# Tuning a nanobody against sarcosine oxidase subunit gamma

The target was sarcosine oxidase subunit gamma from Hyphomicrobiales.

Target sequence: MAENAKKPSEGLEPSEGLTPPERRTPLALRQSVEGAPGTLRLAETPFAGKFILRLDPARGGEAFREAAGLDLPAAPLMSVVNGERVVFWLGPDEFLLLVPEAEAAAFAEGVEKGLAGEHHQLVDVSDYYTAIEISGRKAREALMKLTTLDLHPRGFPVGCVAGSNFARAQGWLWLEHGEEETARFRLYVRWSMADYLWCVLADAGREWGVPEQIPAADETFLTESVHSKKA

Starting nanobody, numbered sequentially: EVQLVESGGGLVQPGGSLTLSCAASGFTVSDYIMAWYRQAPGKKRELVAAIEDDGIKEYMDSVKGRFTISRDNAKNSVYLQMNSLRAEDTAVYYCARVNLGRRADISWGQGTLVTVSS

Predicted complex (target, then binder):
Amino acid sequence: MAENAKKPSEGLEPSEGLTPPERRTPLALRQSVEGAPGTLRLAETPFAGKFILRLDPARGGEAFREAAGLDLPAAPLMSVVNGERVVFWLGPDEFLLLVPEAEAAAFAEGVEKGLAGEHHQLVDVSDYYTAIEISGRKAREALMKLTTLDLHPRGFPVGCVAGSNFARAQGWLWLEHGEEETARFRLYVRWSMADYLWCVLADAGREWGVPEQIPAADETFLTESVHSKKA
Amino acid sequence: EVQLVESGGGLVQPGGSLTLSCAASGFTVSDYIMAWYRQAPGKKRELVAAIEDDGIKEYMDSVKGRFTISRDNAKNSVYLQMNSLRAEDTAVYYCARVNLGRRADISWGQGTLVTVSS
Repeated sequence: MAENAKKPSEGLEPSEGLTPPERRTPLALRQSVEGAPGTLRLAETPFAGKFILRLDPARGGEAFREAAGLDLPAAPLMSVVNGERVVFWLGPDEFLLLVPEAEAAAFAEGVEKGLAGEHHQLVDVSDYYTAIEISGRKAREALMKLTTLDLHPRGFPVGCVAGSNFARAQGWLWLEHGEEETARFRLYVRWSMADYLWCVLADAGREWGVPEQIPAADETFLTESVHSKKA
Repeated sequence: EVQLVESGGGLVQPGGSLTLSCAASGFTVSDYIMAWYRQAPGKKRELVAAIEDDGIKEYMDSVKGRFTISRDNAKNSVYLQMNSLRAEDTAVYYCARVNLGRRADISWGQGTLVTVSS
């Protein structure tokens, strides 16, 4: 019932010249921070379209590849990248799809159309997750203070993605690129835990000079600015 | 079977208030993220407010301080209190059950129209 409940709008007006309300994550007003040069840098990544796809890859994987332009990962801990499109393996029939925000609507429509003949579900989770970039020669060491994942390069190579707890926050950690001394990770985290994790990561980097980050205020203002839109 | 039935929409003047209700059946609201989305003509459906299973609440910036999401576990219902309404709040509002765990899914209600106009 709910899946067929929404009604498309009819007789739509053009929204030319109008700016939609600004969409912000809990970290939108946090500026990037860095310790001593090259040691540890934290930044929120740009907005992206984020979708969880449920699909049996044996039945629908080819249709997905044709619609999306990239393969589904075939094994645990694996990611697939084509240009700015990325897919993470979350489970045998579950995947996280990441695309540039500007492409997200067209991408989702194309995937739904291409998979129309397959049992699947595509869930837009863009507004429930954000990502923190964690980079530098101390990135692995900082993360190891917070998680039990084995982040030694032999155990966590480029392209690897794994779910874990990072202190009290659950997240998906991806090594986008970089060798031991140049690693760049992205940590995908729920909005509700994003500010907490930002502050804990900054604290983990204190010994390398990362500035202390003051926790955001109450639940409705998990970002640093509680006045981001006083009107 | 999962059902979400919204009510409480209507015509209201700028500065006015409305309370939207969502009666849920087929599941327990406290086991999921419950959310209100809205869709204005020509716009994408957007998240307005969410309440997590542990009670943490999230709001889009433009409604913070004006809208409050809440739930009543005894009535298996979710509410959106909307105060200080503006013309730009005009939209169809949808209640949603959001599961981000295993077998991620969003279940939608039929929607209720809110019109803010003088």

All structures and binding changes described here were computed by a model, not measured.

## Design 1: I106T and S107R

In the binder's CDR3, I106 rested against target V123, while S107 had no stable contact. Together, I106T and S107R were predicted to bind far worse, and the starting nanobody remained the running best. No reliable pose emerged, so lost hydrophobic packing on V123 was only a possible cause.

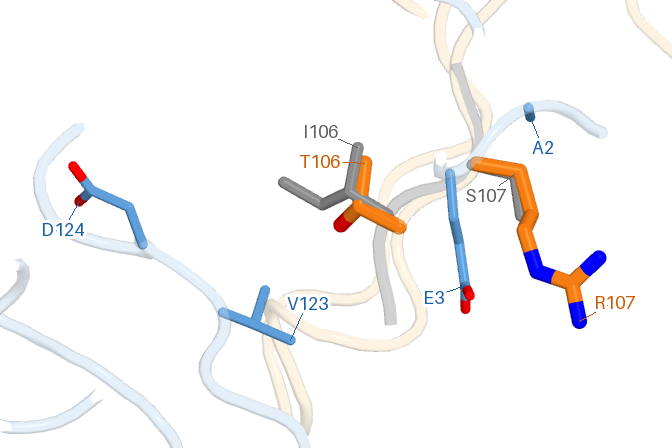
I106T and S107R overlaid on the earlier pose near target V123 and D124, with old side chains gray, new ones orange and target residues blue. These views use one predicted model apiece and draw its polar contacts as dashes; the description keeps to bonds found in a majority of the models.

## Design 2: E58R

E58R reversed the charge of a CDR2 residue that grazed target W191 and S192. The mutation was predicted to boost binding and entered the running best. R58 packed against target W191 and hydrogen-bonded to the backbone of target D127, while a pose shift brought framework K44 against target A105. Arginine probably suited the site because it combines a long packing surface with hydrogen-bond donors.

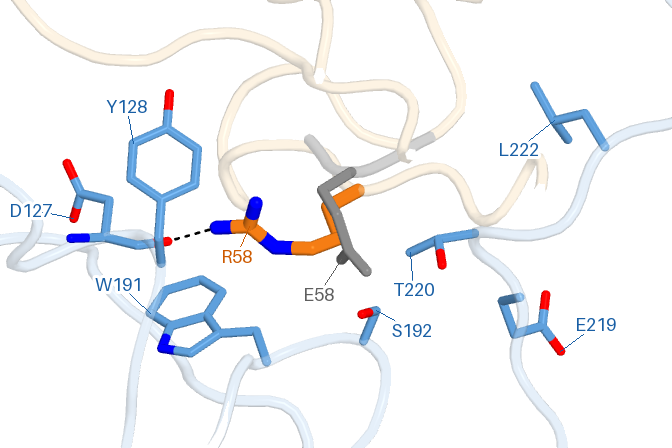
E58R with target D127, W191 and S192.

## Design 3: K57L and Y59T

K57L and Y59T flanked R58, where K57 brushed target F221 and L222, and Y59 lay against L222. The pair was expected to help and was carried forward. In the shifted pose, L57 only grazed target F221 and T59 had no lasting partner, so the contacts did not explain the gain.

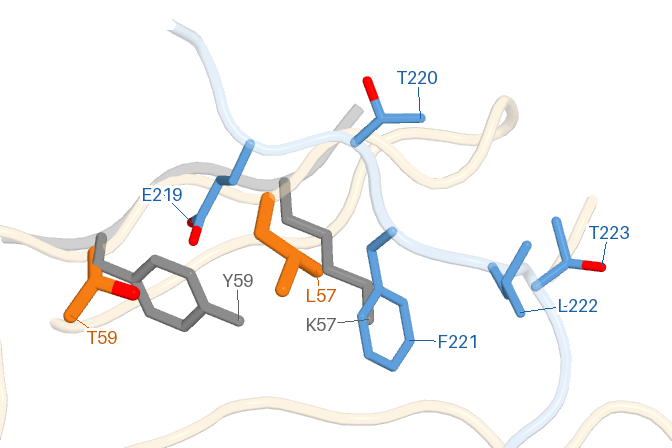
K57L and Y59T near target F221 and L222.

## Design 4: L57I, R58E, D105S and I106R

In CDR2, L57 skimmed target F221, and R58 packed against target W191 while now bonding to the backbone of target R24. In CDR3, D105 hydrogen-bonded to target Q121 and I106 covered target V123. Combining L57I, R58E, D105S and I106R was predicted to diminish binding sharply, and none was kept. The model could not place this binder confidently, leaving the blame unassigned.

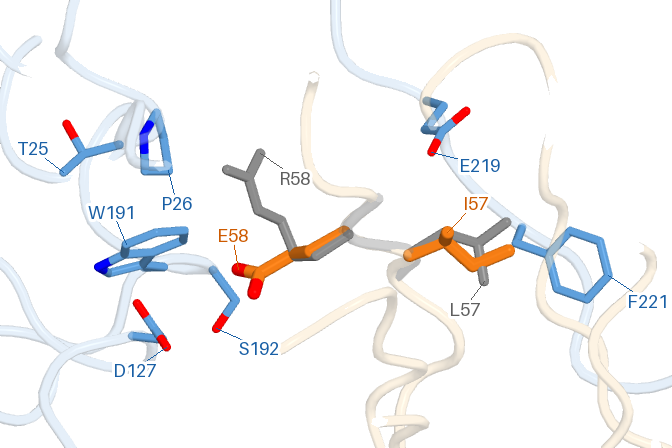
R58E and L57I overlaid on the earlier pose near target D127, W191 and F221.

## Design 5: R58Y

R58Y put an aromatic ring in place of the arginine that contacted target W191 and the R24 backbone. This design was predicted to bind worse, so R58 stayed. Y58 packed against target W191 and S192, and binder R102 gained a salt bridge to target D93 as the pose moved. The backbone hydrogen bond was gone, however, suggesting that packing alone could not replace it.

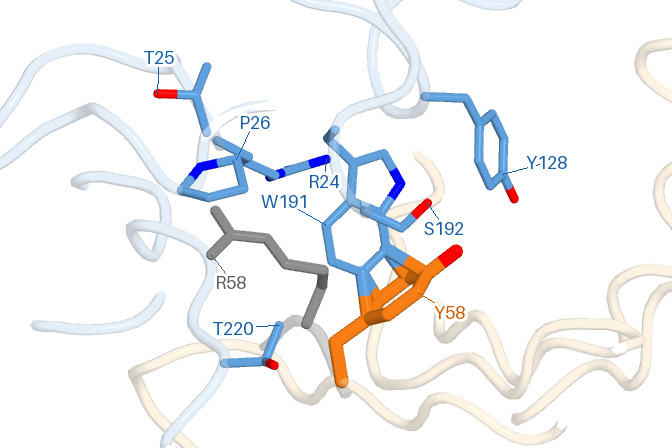
R58Y with target R24, W191 and S192.

## Design 6: I56D and R102P

I56D in CDR2 and R102P in CDR3 replaced residues with no consistent target contact. Predicted binding was essentially unchanged, and the running best stood. D56 grazed target S192, and P102 grazed target E94. Both probably remained too peripheral to matter much, although the pose adjusted and added contacts elsewhere.

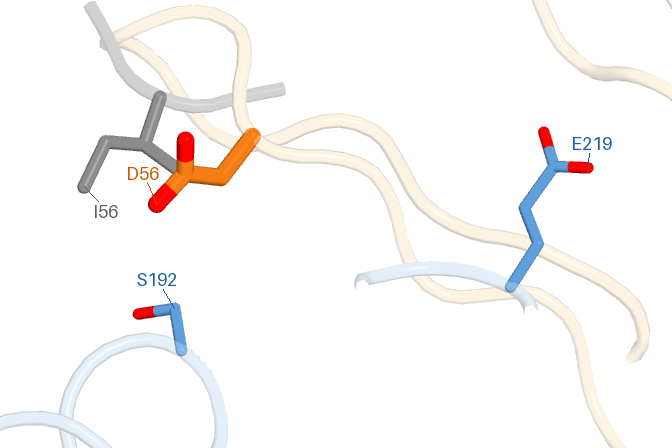
I56D near target S192 and E219.

## Design 7: I56D and T59Y

I56D was next paired with T59Y, at another CDR2 position lacking a steady partner. These mutations were expected to hurt and were dropped. D56 lightly touched target S192 and T220, and Y59 found no stable contact. The shifted pose cost framework Y37 its packing against target Y128, which may explain the decline.

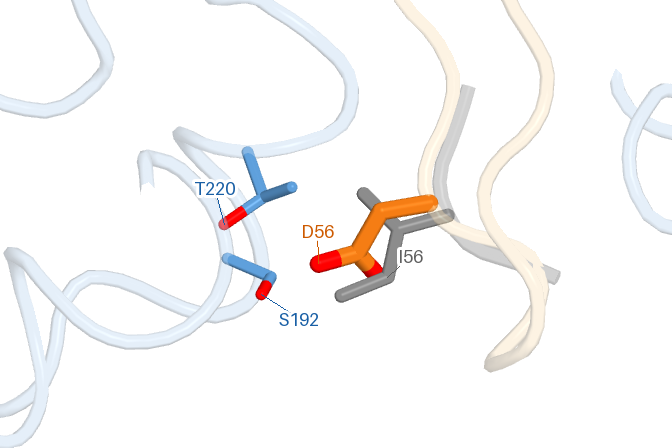
I56D near target S192 and T220, with the old binder overlaid on the new pose.

## Design 8: I33E and D105Y

I33 in CDR1 packed against target Y128, and D105 in CDR3 hydrogen-bonded to target Q121. With I33E and D105Y, the nanobody was predicted to bind much worse, and both were discarded. No dependable pose was found. A charge beside the aromatic Y128 or a bulky ring beside Q121 could each have been responsible.

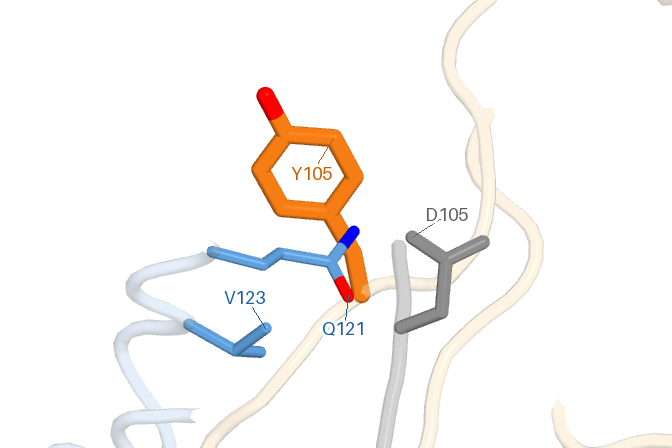
D105Y overlaid on the earlier pose near target Q121 and V123.

## Design 9: R103G and D105S

In CDR3, R103 formed a salt bridge with target D93 and lay against target R54 despite their like charges, while D105 bonded to target Q121. R103G with D105S was predicted to diminish binding, leaving the running best in place. G103 made a backbone hydrogen bond to target E94, and S105 only brushed target Q121 and V123. Losing the salt bridge, the Q121 bond or both probably outweighed any relief from repulsion.

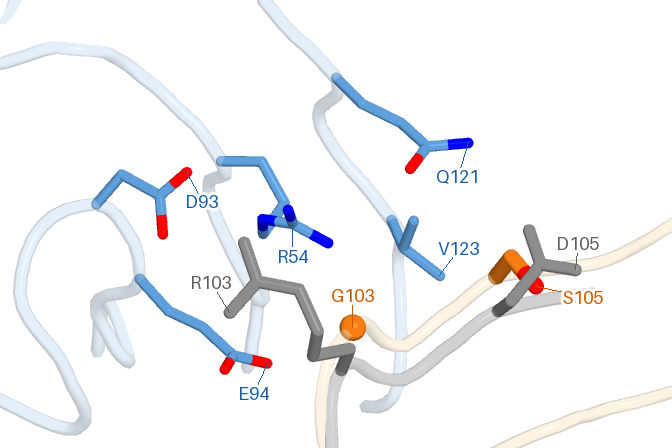
R103G and D105S with target R54, D93, E94 and Q121.

## Design 10: R103D and D105S

R103D and D105S altered the same partners of target R54, D93 and Q121. This pair was also expected to hurt and was set aside. D103 formed a salt bridge with R54 in a shifted pose, but the links to D93 and Q121 were lost. Because designs 9 and 10 shared D105S, that mutation might account for both declines.

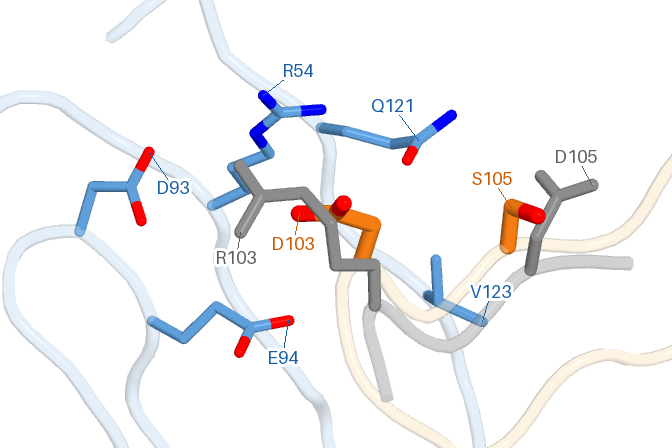
R103D and D105S with target R54, D93 and Q121.

## Design 11: L57I, R58E, T59Y and D105E

L57I and T59Y changed CDR2 residues with little or no contact, whereas R58E replaced the partner of target R24 and W191, and D105E lengthened the partner of target Q121. The design was predicted to bind far worse and was not kept. E58 still packed against W191, and binder D53 gained a salt bridge to target R190. However, the hydrogen bonds from positions 58 and 105 both disappeared, a plausible reason for the loss.

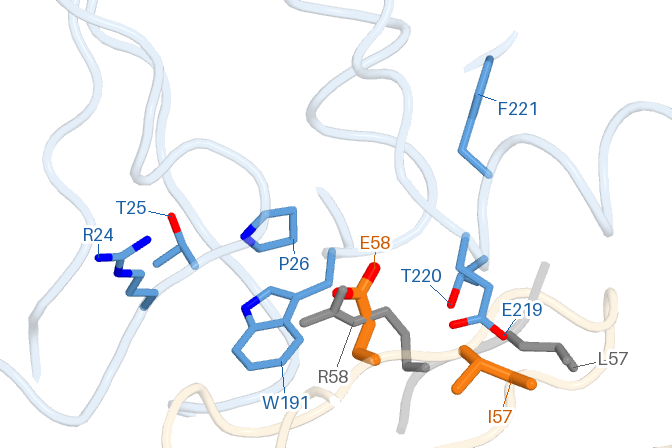
R58E and L57I near target R24, W191 and F221.

## Design 12: E52D, T59Y, L100I and R102P

E52 in CDR2 formed a salt bridge with target R190 and touched target S192. L100 in CDR3 nestled among target V125, Y128, Y129 and R190, while binder T59 and R102 had no steady partners. Together, E52D, T59Y, L100I and R102P were predicted to boost binding, giving a new running best.

The shorter D52 kept the salt bridge, packed against target W191 and hydrogen-bonded to target S192. I100 added a backbone hydrogen bond to target Y129, Y59 met target L222, and P102 grazed target E94. The pose shift also paired binder D53 with R190. A closer overall fit seemed likely, though no single mutation could be credited.

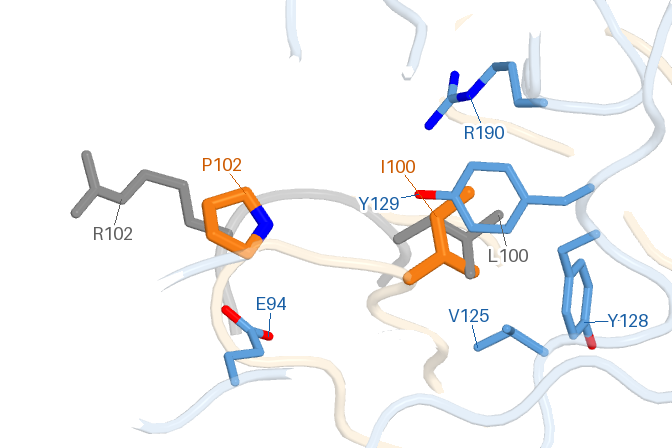
L100I and R102P with target E94, V125, Y128 and Y129.

## Design 13: D53E and L57F

In CDR2, D53 paired with target R190, while L57 now packed against target L222 and made a backbone hydrogen bond to target W191. Enlarging them through D53E and L57F was expected to help, and both joined the running best. E53 and F57 kept the same contacts. Elsewhere, binder I100 gained packing against R190, and binder R103 regained its salt bridge with target D93, so the benefit may have been partly indirect.

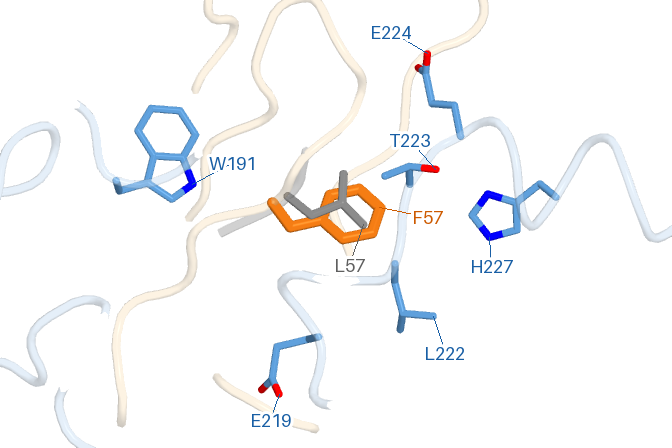
L57F with target W191 and L222.

## Design 14: I33Q and R58E

I33 lay against target Y128 and W191. R58 bonded to the backbones of target R24 and D127 and packed against target P26 and W191. I33Q with R58E was predicted to diminish binding greatly, so neither was retained. Q33 kept only Y128 and E58 only W191, while binder D52 and F57 lost contacts with W191 as the pose moved. The network around that tryptophan appeared to loosen.

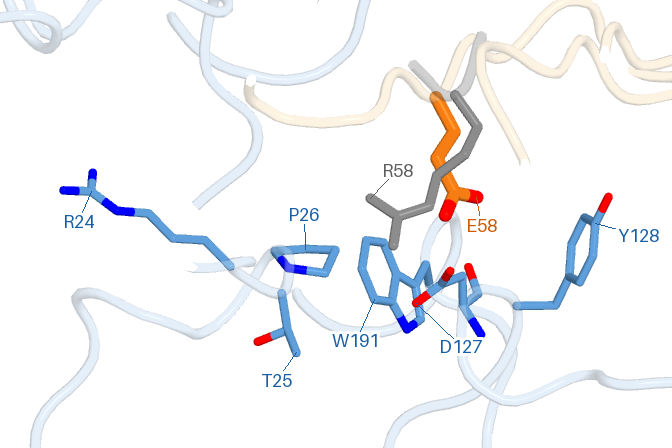
R58E with target R24, P26, D127 and W191.

## The final design

Design 13 was the best overall and was predicted to bind far better than the start, with a confidently modelled interface. It carried E52D, D53E, K57F, E58R, L100I and R102P, with the original Y59 restored.

Final sequence: EVQLVESGGGLVQPGGSLTLSCAASGFTVSDYIMAWYRQAPGKKRELVAAIDEDGIFRYMDSVKGRFTISRDNAKNSVYLQMNSLRAEDTAVYYCARVNIGPRADISWGQGTLVTVSS

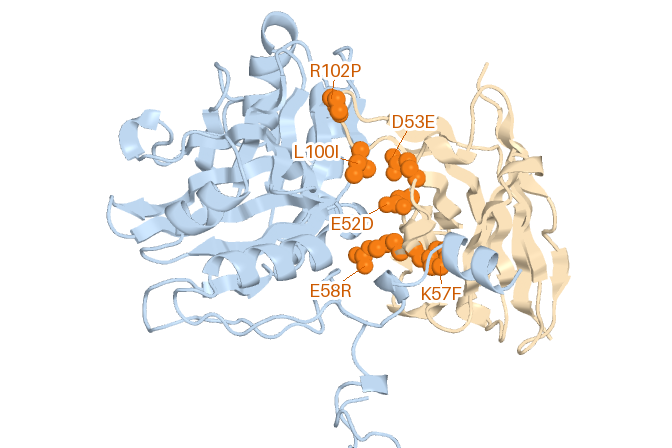
The final complex, with the target pale blue, the binder pale orange and side chains that differ from the start as orange spheres.

## What this target wants from a binder

The predictions most clearly favored arginine at binder position 58, packing against target W191 and hydrogen-bonding to the target backbone. They also favored hydrophobic or aromatic side chains around target Y128, supplied by binder I33, Y37, L47, V98 and I100, although none was tested alone.

Grouped mutations supported acidic residues at 52 and 53 near target S192 and R190, and phenylalanine at 57 against target L222. In CDR3, they supported keeping R103, D105 and I106, which faced target D93, Q121 and V123, respectively.

The predictions disfavored glutamate or tyrosine at 58. Every design that made position 33 or 106 polar or charged, or replaced R103 or D105, was also expected to bind worse, though each carried multiple mutations.